# Side-chain replacements in a minibinder against a Listeria LXG protein

The target was an LXG domain-containing protein from Listeria grayi, possibly a single domain of it, and the starting design was a minibinder of 82 residues.

Target: MGKKMQEKLIQSLETLIAQTEEACRQAKSVGSAQAEEAWETGAAKQAELDDQLEKTKQGYEELVELLKAMELEKPTLSEAQKQFSQAVSDEITVLKNALFAKEQTLKEIVLTVQTNNEMKLAFAEKIIDMLTDFHETANNEQSIMINETF

Starting design: SIAAAVFNGADPDPTEEQEEEIERKLRRTRRTLRKAQRLLRKLEKSKSKAISKKTRAAMIKLVKQLIVWLESQSGVGQAYLA

In silico complex, binder last:
Amino acid sequence: MGKKMQEKLIQSLETLIAQTEEACRQAKSVGSAQAEEAWETGAAKQAELDDQLEKTKQGYEELVELLKAMELEKPTLSEAQKQFSQAVSDEITVLKNALFAKEQTLKEIVLTVQTNNEMKLAFAEKIIDMLTDFHETANNEQSIMINETF
Amino acid sequence: SIAAAVFNGADPDPTEEQEEEIERKLRRTRRTLRKAQRLLRKLEKSKSKAISKKTRAAMIKLVKQLIVWLESQSGVGQAYLA
């Protein structure tokens, strides 16, 4: 029971680390394609990223289910570690820290991609607003002219 | 997030500011996308002669291109937060 649960927990963390690392690579690839304005390539890379992040989300959900199955006071890694030997607990801590570092890297990549596009977004906002104002103004002037003609 | 709960329990996480910023940037992009989509619908349904057919077609083409670009800009943030 305990040894089998230890192995499942470690495997879950190792899988999540690999999945998050792959998501980092894919997020960088999406950002590069967007910077090069290779939109078809970017769309394909975005679809791959969507699939990878869904897998990673499912991996976190499986980890939570493993923690719940241990019937801990809280379904956290810290509570689970209390039930294992010091050697196993230390291994889990190493994996937990590695996963956290990969998640931080992913957040930084996502923010960089969004930030790199901010000037183009501001320009797009201005264009949309100007076209909206032009359309509404043109329609109002036509209505006014019709009413004043007669 | 689920990750934050697993790692730190309920304690505040200094990376929450980065996640909130991702959310803010996504909301800005989505707001602009909704404006573009509304404009496209108005242009496609318009029967007004105040704007020439050539000008209206050019506006539709440009707005469609902007919508495609805005959808691409939503993707990374949406995928991460999902």

The binder's four helices lay against a largely helical surface. Helix 1 rested on target Tyr60, Leu63, Leu77 and Phe100. Helix 2 ran along the target from Leu111 to Glu136, mixing nonpolar packing with salt bridges, and the following loop reached Ala138 and Gln142. Helix 3 returned past Leu131, Ile128 and Leu121, and helix 4 settled near Val110.

All structures and binding changes described here were computed, and none was checked by experiment. Each variant was compared with the baseline, the best design up to that point.

## Ala36Lys

Ala36, in binder helix 2, packed against target Ile128. The lysine variant was strongly disfavored by the calculation and yielded no reliable bound arrangement. A long, charged side chain was probably hard to accommodate against this nonpolar residue.

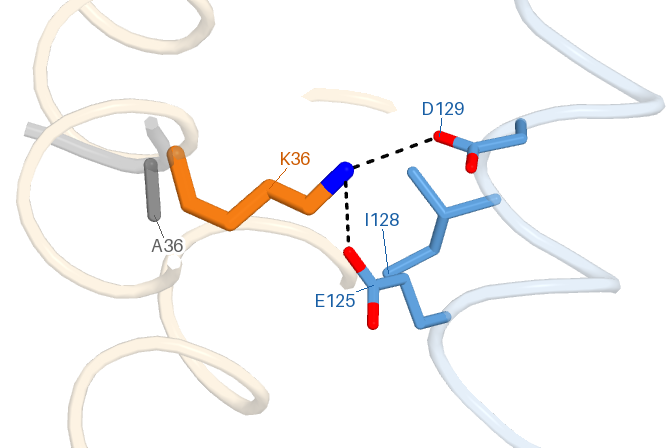
Ala36Lys beside target Glu125, Ile128 and Asp129, with the old side chain gray, the new one orange and target residues blue. Throughout, dashed lines are the polar contacts of just the one model drawn; the text counts only contacts that most of the models share.

## Ser46Gly

Binder loop residue Ser46 only grazed target His135. With glycine, the predicted ranking was essentially unchanged. Position 46 no longer held a steady contact, while binder Lys42 picked up His135, suggesting that the serine had contributed little.

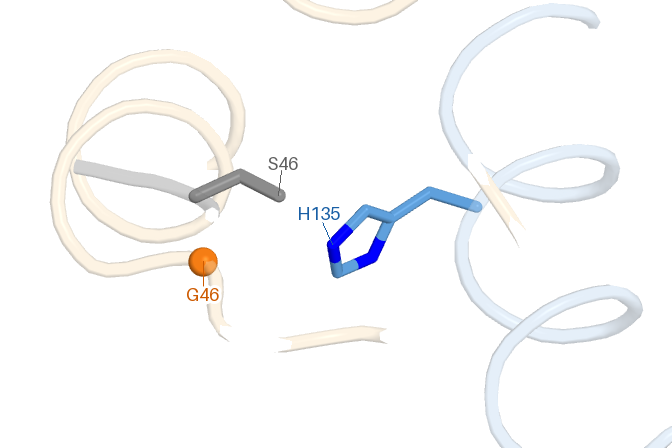
Ser46Gly near target His135.

## Leu39Tyr

Leu39, in binder helix 2, lay on target Leu131 and Thr132. Tyrosine ranked lower in the calculation. It kept those partners and hydrogen-bonded to His135 and the Leu131 backbone, but binder Leu43 lost His135 and binder Leu62 lost Leu131. The ring apparently made its bonds at its neighbors' expense.

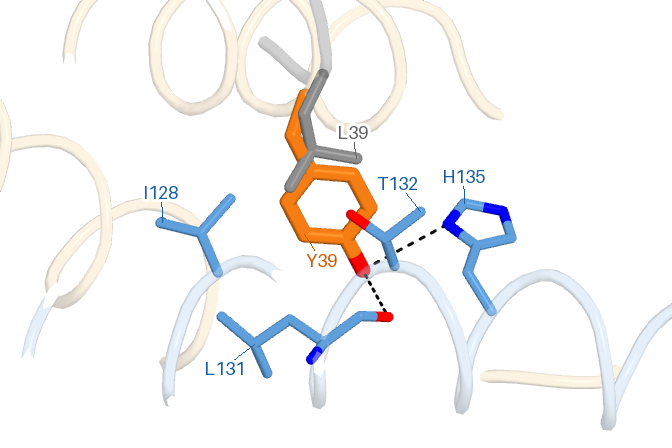
Leu39Tyr with target Ile128, Leu131, Thr132 and His135.

## Ser48Asn/Trp69Phe/Tyr80Trp

Binder loop residue Ser48 hydrogen-bonded to target Asn139 and Gln142. Trp69, in helix 3, packed on target Trp39, Lys120, Leu121 and Ala124. Tyr80, in helix 4, lay on Leu106, Lys107 and Val110 and hydrogen-bonded to Glu103.

The calculation disfavored the combination. Asn48 bonded to Asn139 and the Ala138 backbone, and Phe69 added Asn117 to its partners. Trp80 preserved the packing but lost the Glu103 bond, a plausible cost that could not be separated from the other replacements.

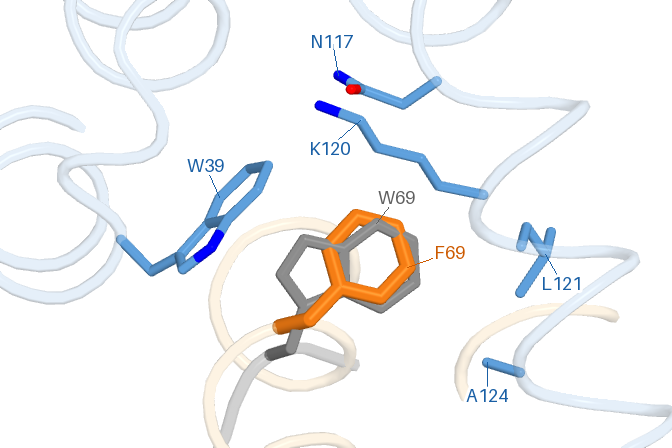
Trp69Phe among target Trp39, Asn117, Lys120, Leu121 and Ala124.

## Val6Asn/Lys25Ser/Ala36Met

Val6, in binder helix 1, packed on target Leu63 and Leu77. In helix 2, Lys25 touched Leu111 and Gln114 and formed a salt bridge with Glu118, while Ala36 faced Ile128.

This variant ranked lower computationally. Asn6 left both leucines, Ser25 gave up the salt bridge while hydrogen-bonding to Gln114, and Met36 reached Ala124 as well as Ile128. Lost nonpolar packing, lost charge pairing or crowding could each have contributed.

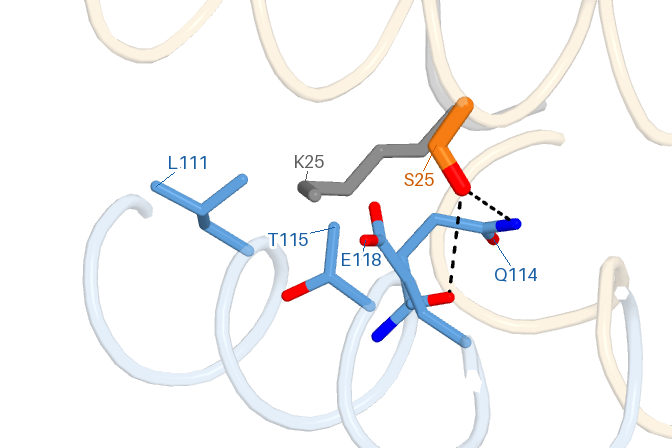
Lys25Ser with target Leu111, Gln114, Thr115 and Glu118.

## Ala5Leu/Gln18Val/Ser48Ala

Binder Ala5, in helix 1, brushed target Thr76; Gln18, in helix 2, packed on Leu111; and Ser48 bonded to Asn139 and Gln142. The calculation was indifferent to replacing them together. Leu5 reached Val64 and Val18 added Lys107, but Ala48 lost its hydrogen bonds and binder Phe7 lost Leu77. Gains and losses may have canceled.

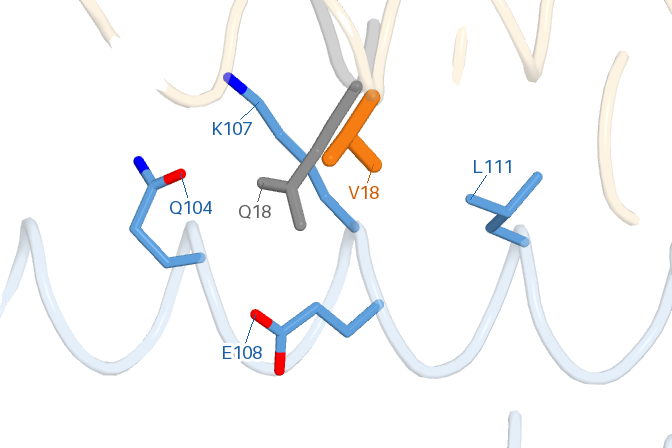
Gln18Val with target Gln104, Lys107, Glu108 and Leu111.

## Lys49Tyr

Lys49, in the binder loop, made only glancing contact with target Gln142. Tyrosine left the predicted ranking about level. The ring found no lasting partner, as might be expected at the edge of an interface.

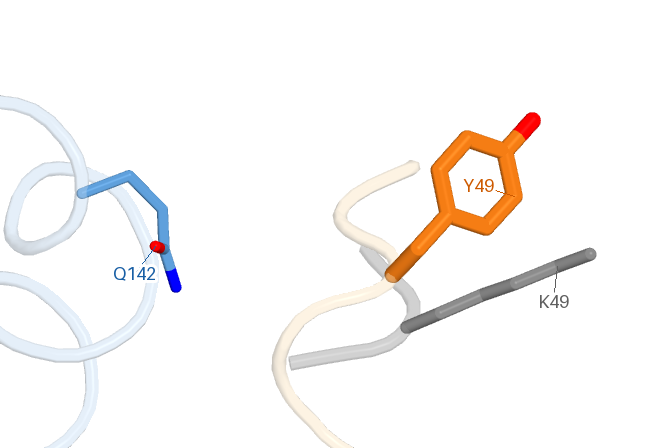
Lys49Tyr near target Gln142.

## Phe7Trp

Phe7, in binder helix 1, sat against target Leu77, Lys96, Leu99 and Phe100. Tryptophan was neither favored nor disfavored by the calculation. It kept Leu99 and Phe100 and exchanged the others for Glu103, so the larger ring seemed to shift the packing without improving it.

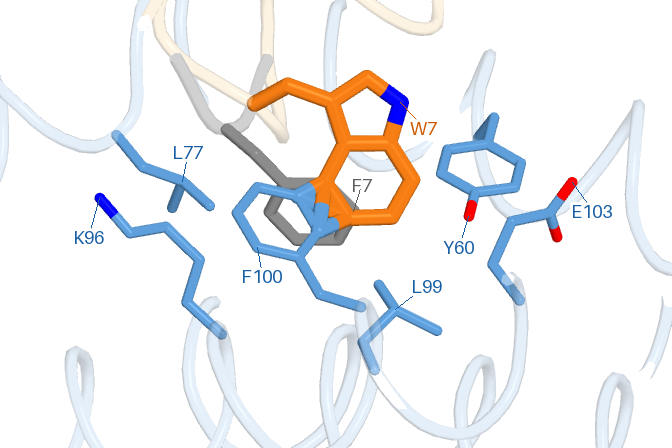
Phe7Trp among target Tyr60, Leu77, Lys96, Leu99, Phe100 and Glu103.

## Ile22Leu/Leu62Phe/Leu66Phe

Ile22, in binder helix 2, packed on target Val110, Leu111 and Gln114, with a backbone hydrogen bond to Gln114. In helix 3, Leu62 touched Leu131, and Leu66 touched Ile127 and Ile128.

The variant ranked far lower in the calculation. Leu22 lost Leu111 and the hydrogen bond, while Phe62 added Ile127 and Phe66 added Ala124. The rings may have crowded the helices, but the contacts alone did not explain so large a drop.

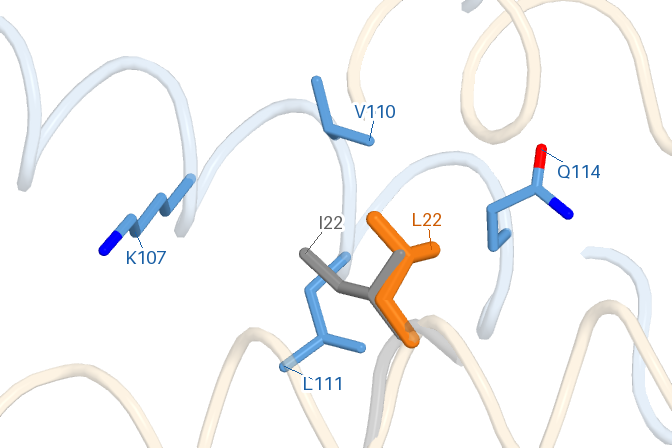
Ile22Leu with target Lys107, Val110, Leu111 and Gln114.

## Ala36Leu

Binder Ala36 still presented its methyl group to target Ile128. The calculation strongly disfavored leucine here. Leu36 touched Ile128 too, but binder Ile22 lost Gln114 and Leu39 lost Thr132. Since lysine, leucine and the methionine-containing variant had all ranked lower, the likely constraint was size: extra bulk appeared to displace helix 2.

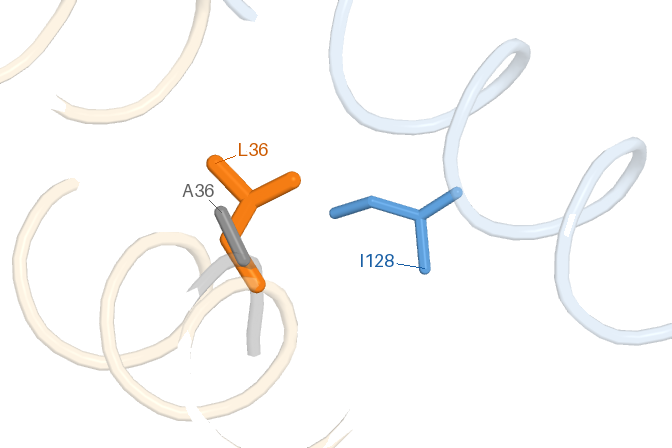
Ala36Leu against target Ile128.

## Val76Phe

Val76, in binder helix 4, packed on target Val30, Val110 and Val113, and its backbone hydrogen-bonded to Gln46. Phenylalanine ranked lower by prediction. It extended the packing to Ala27, Gln46 and Leu49, but the backbone bond disappeared, as did those from binder Ser72 to Gln34 and Tyr80 to Glu103. Fitting the ring probably disturbed this end of the binder, and the starting design remained the baseline.

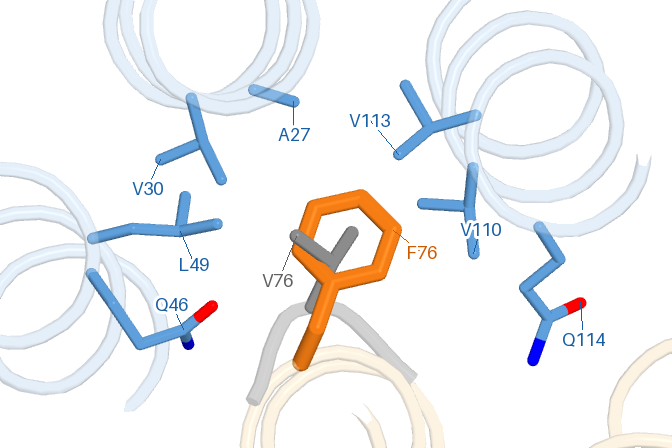
Val76Phe among target Ala27, Val30, Gln46, Leu49, Val110, Val113 and Gln114.

## Ala5Ser/Thr32Ile/Trp69Phe

Binder Ala5 lightly touched target Thr76. Thr32, in helix 2, packed against and hydrogen-bonded to Glu125, and Trp69 lay among target Trp39, Lys120, Leu121 and Ala124.

The calculation favored this variant, which became the baseline. Ser5 remained peripheral, Phe69 kept the tryptophan's partners, and Ile32 packed on Leu121 and Glu125. Binder Thr29 also reached Leu121, while Val6 gained Leu67 and a backbone hydrogen bond with Leu77. Better nonpolar cover of Leu121 may have outweighed the loss of the Thr32 hydrogen bond and of binder Arg28's salt bridge to Glu125. No replacement could be credited alone, and Trp69Phe had also appeared in a disfavored combination.

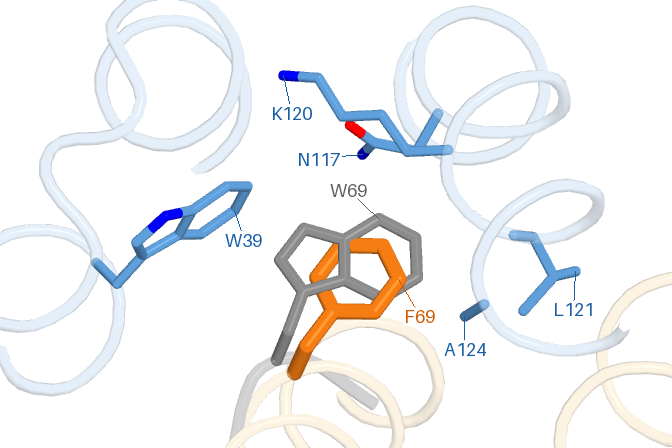
Trp69Phe with target Trp39, Asn117, Lys120, Leu121 and Ala124.

## Thr29Val

Thr29, in binder helix 2, now packed on target Leu121. Valine ranked higher in the calculation and was carried forward with the previous replacements. It retained Leu121, while binder Ile2 gained Val64, Ala3 gained Glu103, and Glu21 and Ile22 lost packing around Leu111. Valine has nearly the shape of threonine, with a methyl in place of the hydroxyl, so it probably suited the leucine better without needing more room.

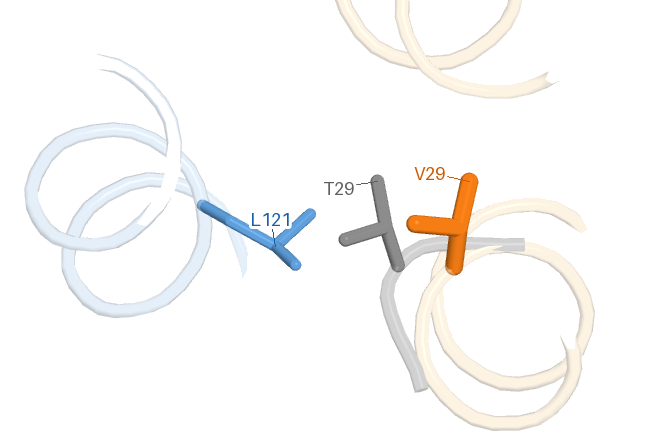
Thr29Val beside target Leu121, with the old binder laid onto the new pose.

## Val6Tyr/Leu70Phe/Leu81Met

Binder Val6 packed on target Tyr60, Leu63, Leu67 and Leu77 and shared a backbone hydrogen bond with Leu77. Leu70, in helix 3, skimmed Leu121 and Ile128, while Leu81, in the tail, lay on Lys107, Val110 and Leu111.

The set was strongly disfavored by the calculation. Phe70 packed on Leu121, Ala124 and Ile128, but Tyr6 touched only Lys57 and Tyr60, and Met81 made no stable contact. Losing nonpolar anchors at both ends of the chain was a likely cause, though their shares were unresolved.

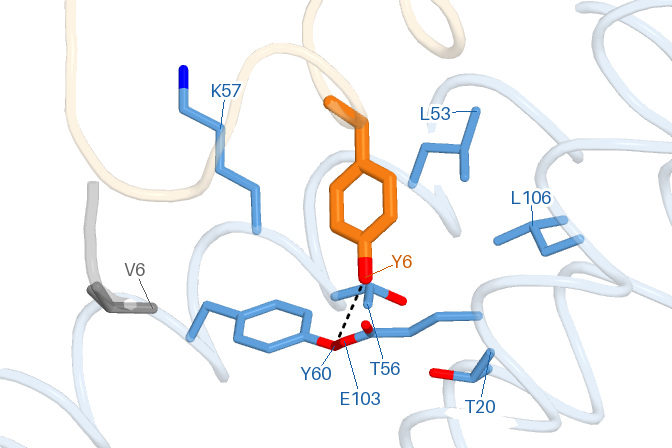
Val6Tyr with target Thr20, Leu53, Thr56, Lys57, Tyr60, Glu103 and Leu106, the old binder laid onto the new pose.

## Ser46Gly in the Val29 background

Binder Ser46 still made only slight contact with target His135. Glycine again made no appreciable difference to the computed ranking and was not kept. As before, it had no steady partner and binder Lys42 gained His135, consistent with a minor role for the serine.

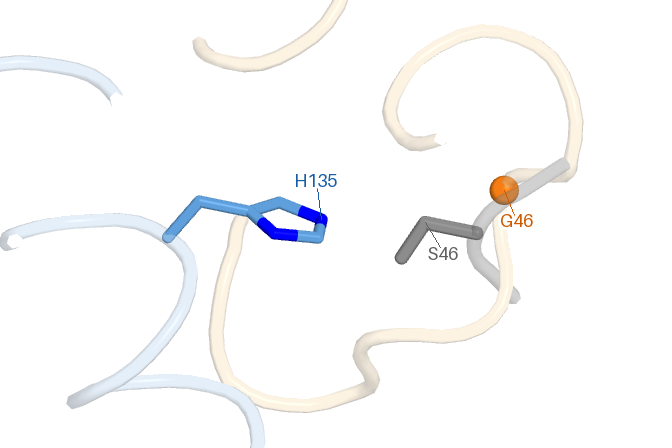
Ser46Gly beside target His135.

## Ile2Val/Arg28Thr/Ala50Lys

Ile2, in binder helix 1, packed on target Tyr60, Glu61 and Val64. Arg28, in helix 2, lay on Leu121, and loop residue Ala50 touched Ala138. The variant ranked lower in the calculation. Val2 retained only Tyr60, Thr28 scarcely reached Leu121, and Lys50 added Glu141. The shorter side chains plausibly gave up more than the lysine supplied.

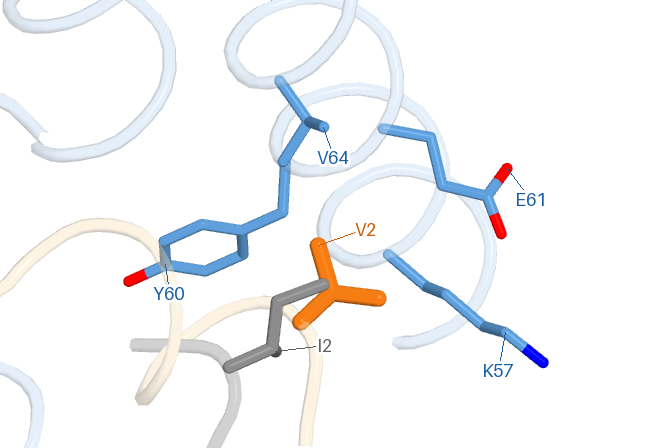
Ile2Val with target Lys57, Tyr60, Glu61 and Val64.

## The final design

The best design, Ala5Ser/Thr29Val/Thr32Ile/Trp69Phe, ranked far higher than the start in the calculation, and its interface was predicted with confidence.

Final design: SIAASVFNGADPDPTEEQEEEIERKLRRVRRILRKAQRLLRKLEKSKSKAISKKTRAAMIKLVKQLIVFLESQSGVGQAYLA

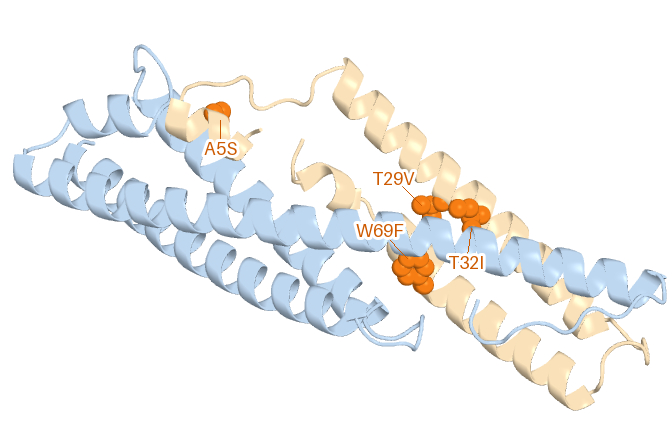
The final complex, with the target pale blue, the binder pale orange and side chains that differ from the start as orange spheres.

## What the predictions favored

The predictions favored close-fitting nonpolar cover of target Leu121, supplied by binder Val29, Ile32 and Phe69, although only the valine's benefit was isolated. Farther along, they favored a small residue at binder position 36 against target Ile128, and leucine over tyrosine at 39 against Leu131 and Thr132. Binder Leu66, Met59 and Ile51 completed this nonpolar strip, flanked by salt bridges from Arg31 and Lys35 to the target's Glu125 and Asp129.

At the binder's ends, the favored design kept aliphatic Ile2 and Val6 on the patch around target Tyr60, an aromatic ring at 7 against Phe100, the Tyr80 hydroxyl bonded to Glu103, and Leu81 against Val110 and Leu111. Loop positions 46 and 49 tolerated the replacements tried.

The main thing to avoid was extra bulk where packing was already close. Larger side chains at binder positions 36, 39 and 76 were disfavored on their own, and those at 6, 62, 66 and 70 appeared in strongly disfavored combinations. New contacts did not raise the predicted ranking reliably, especially when neighboring residues lost theirs.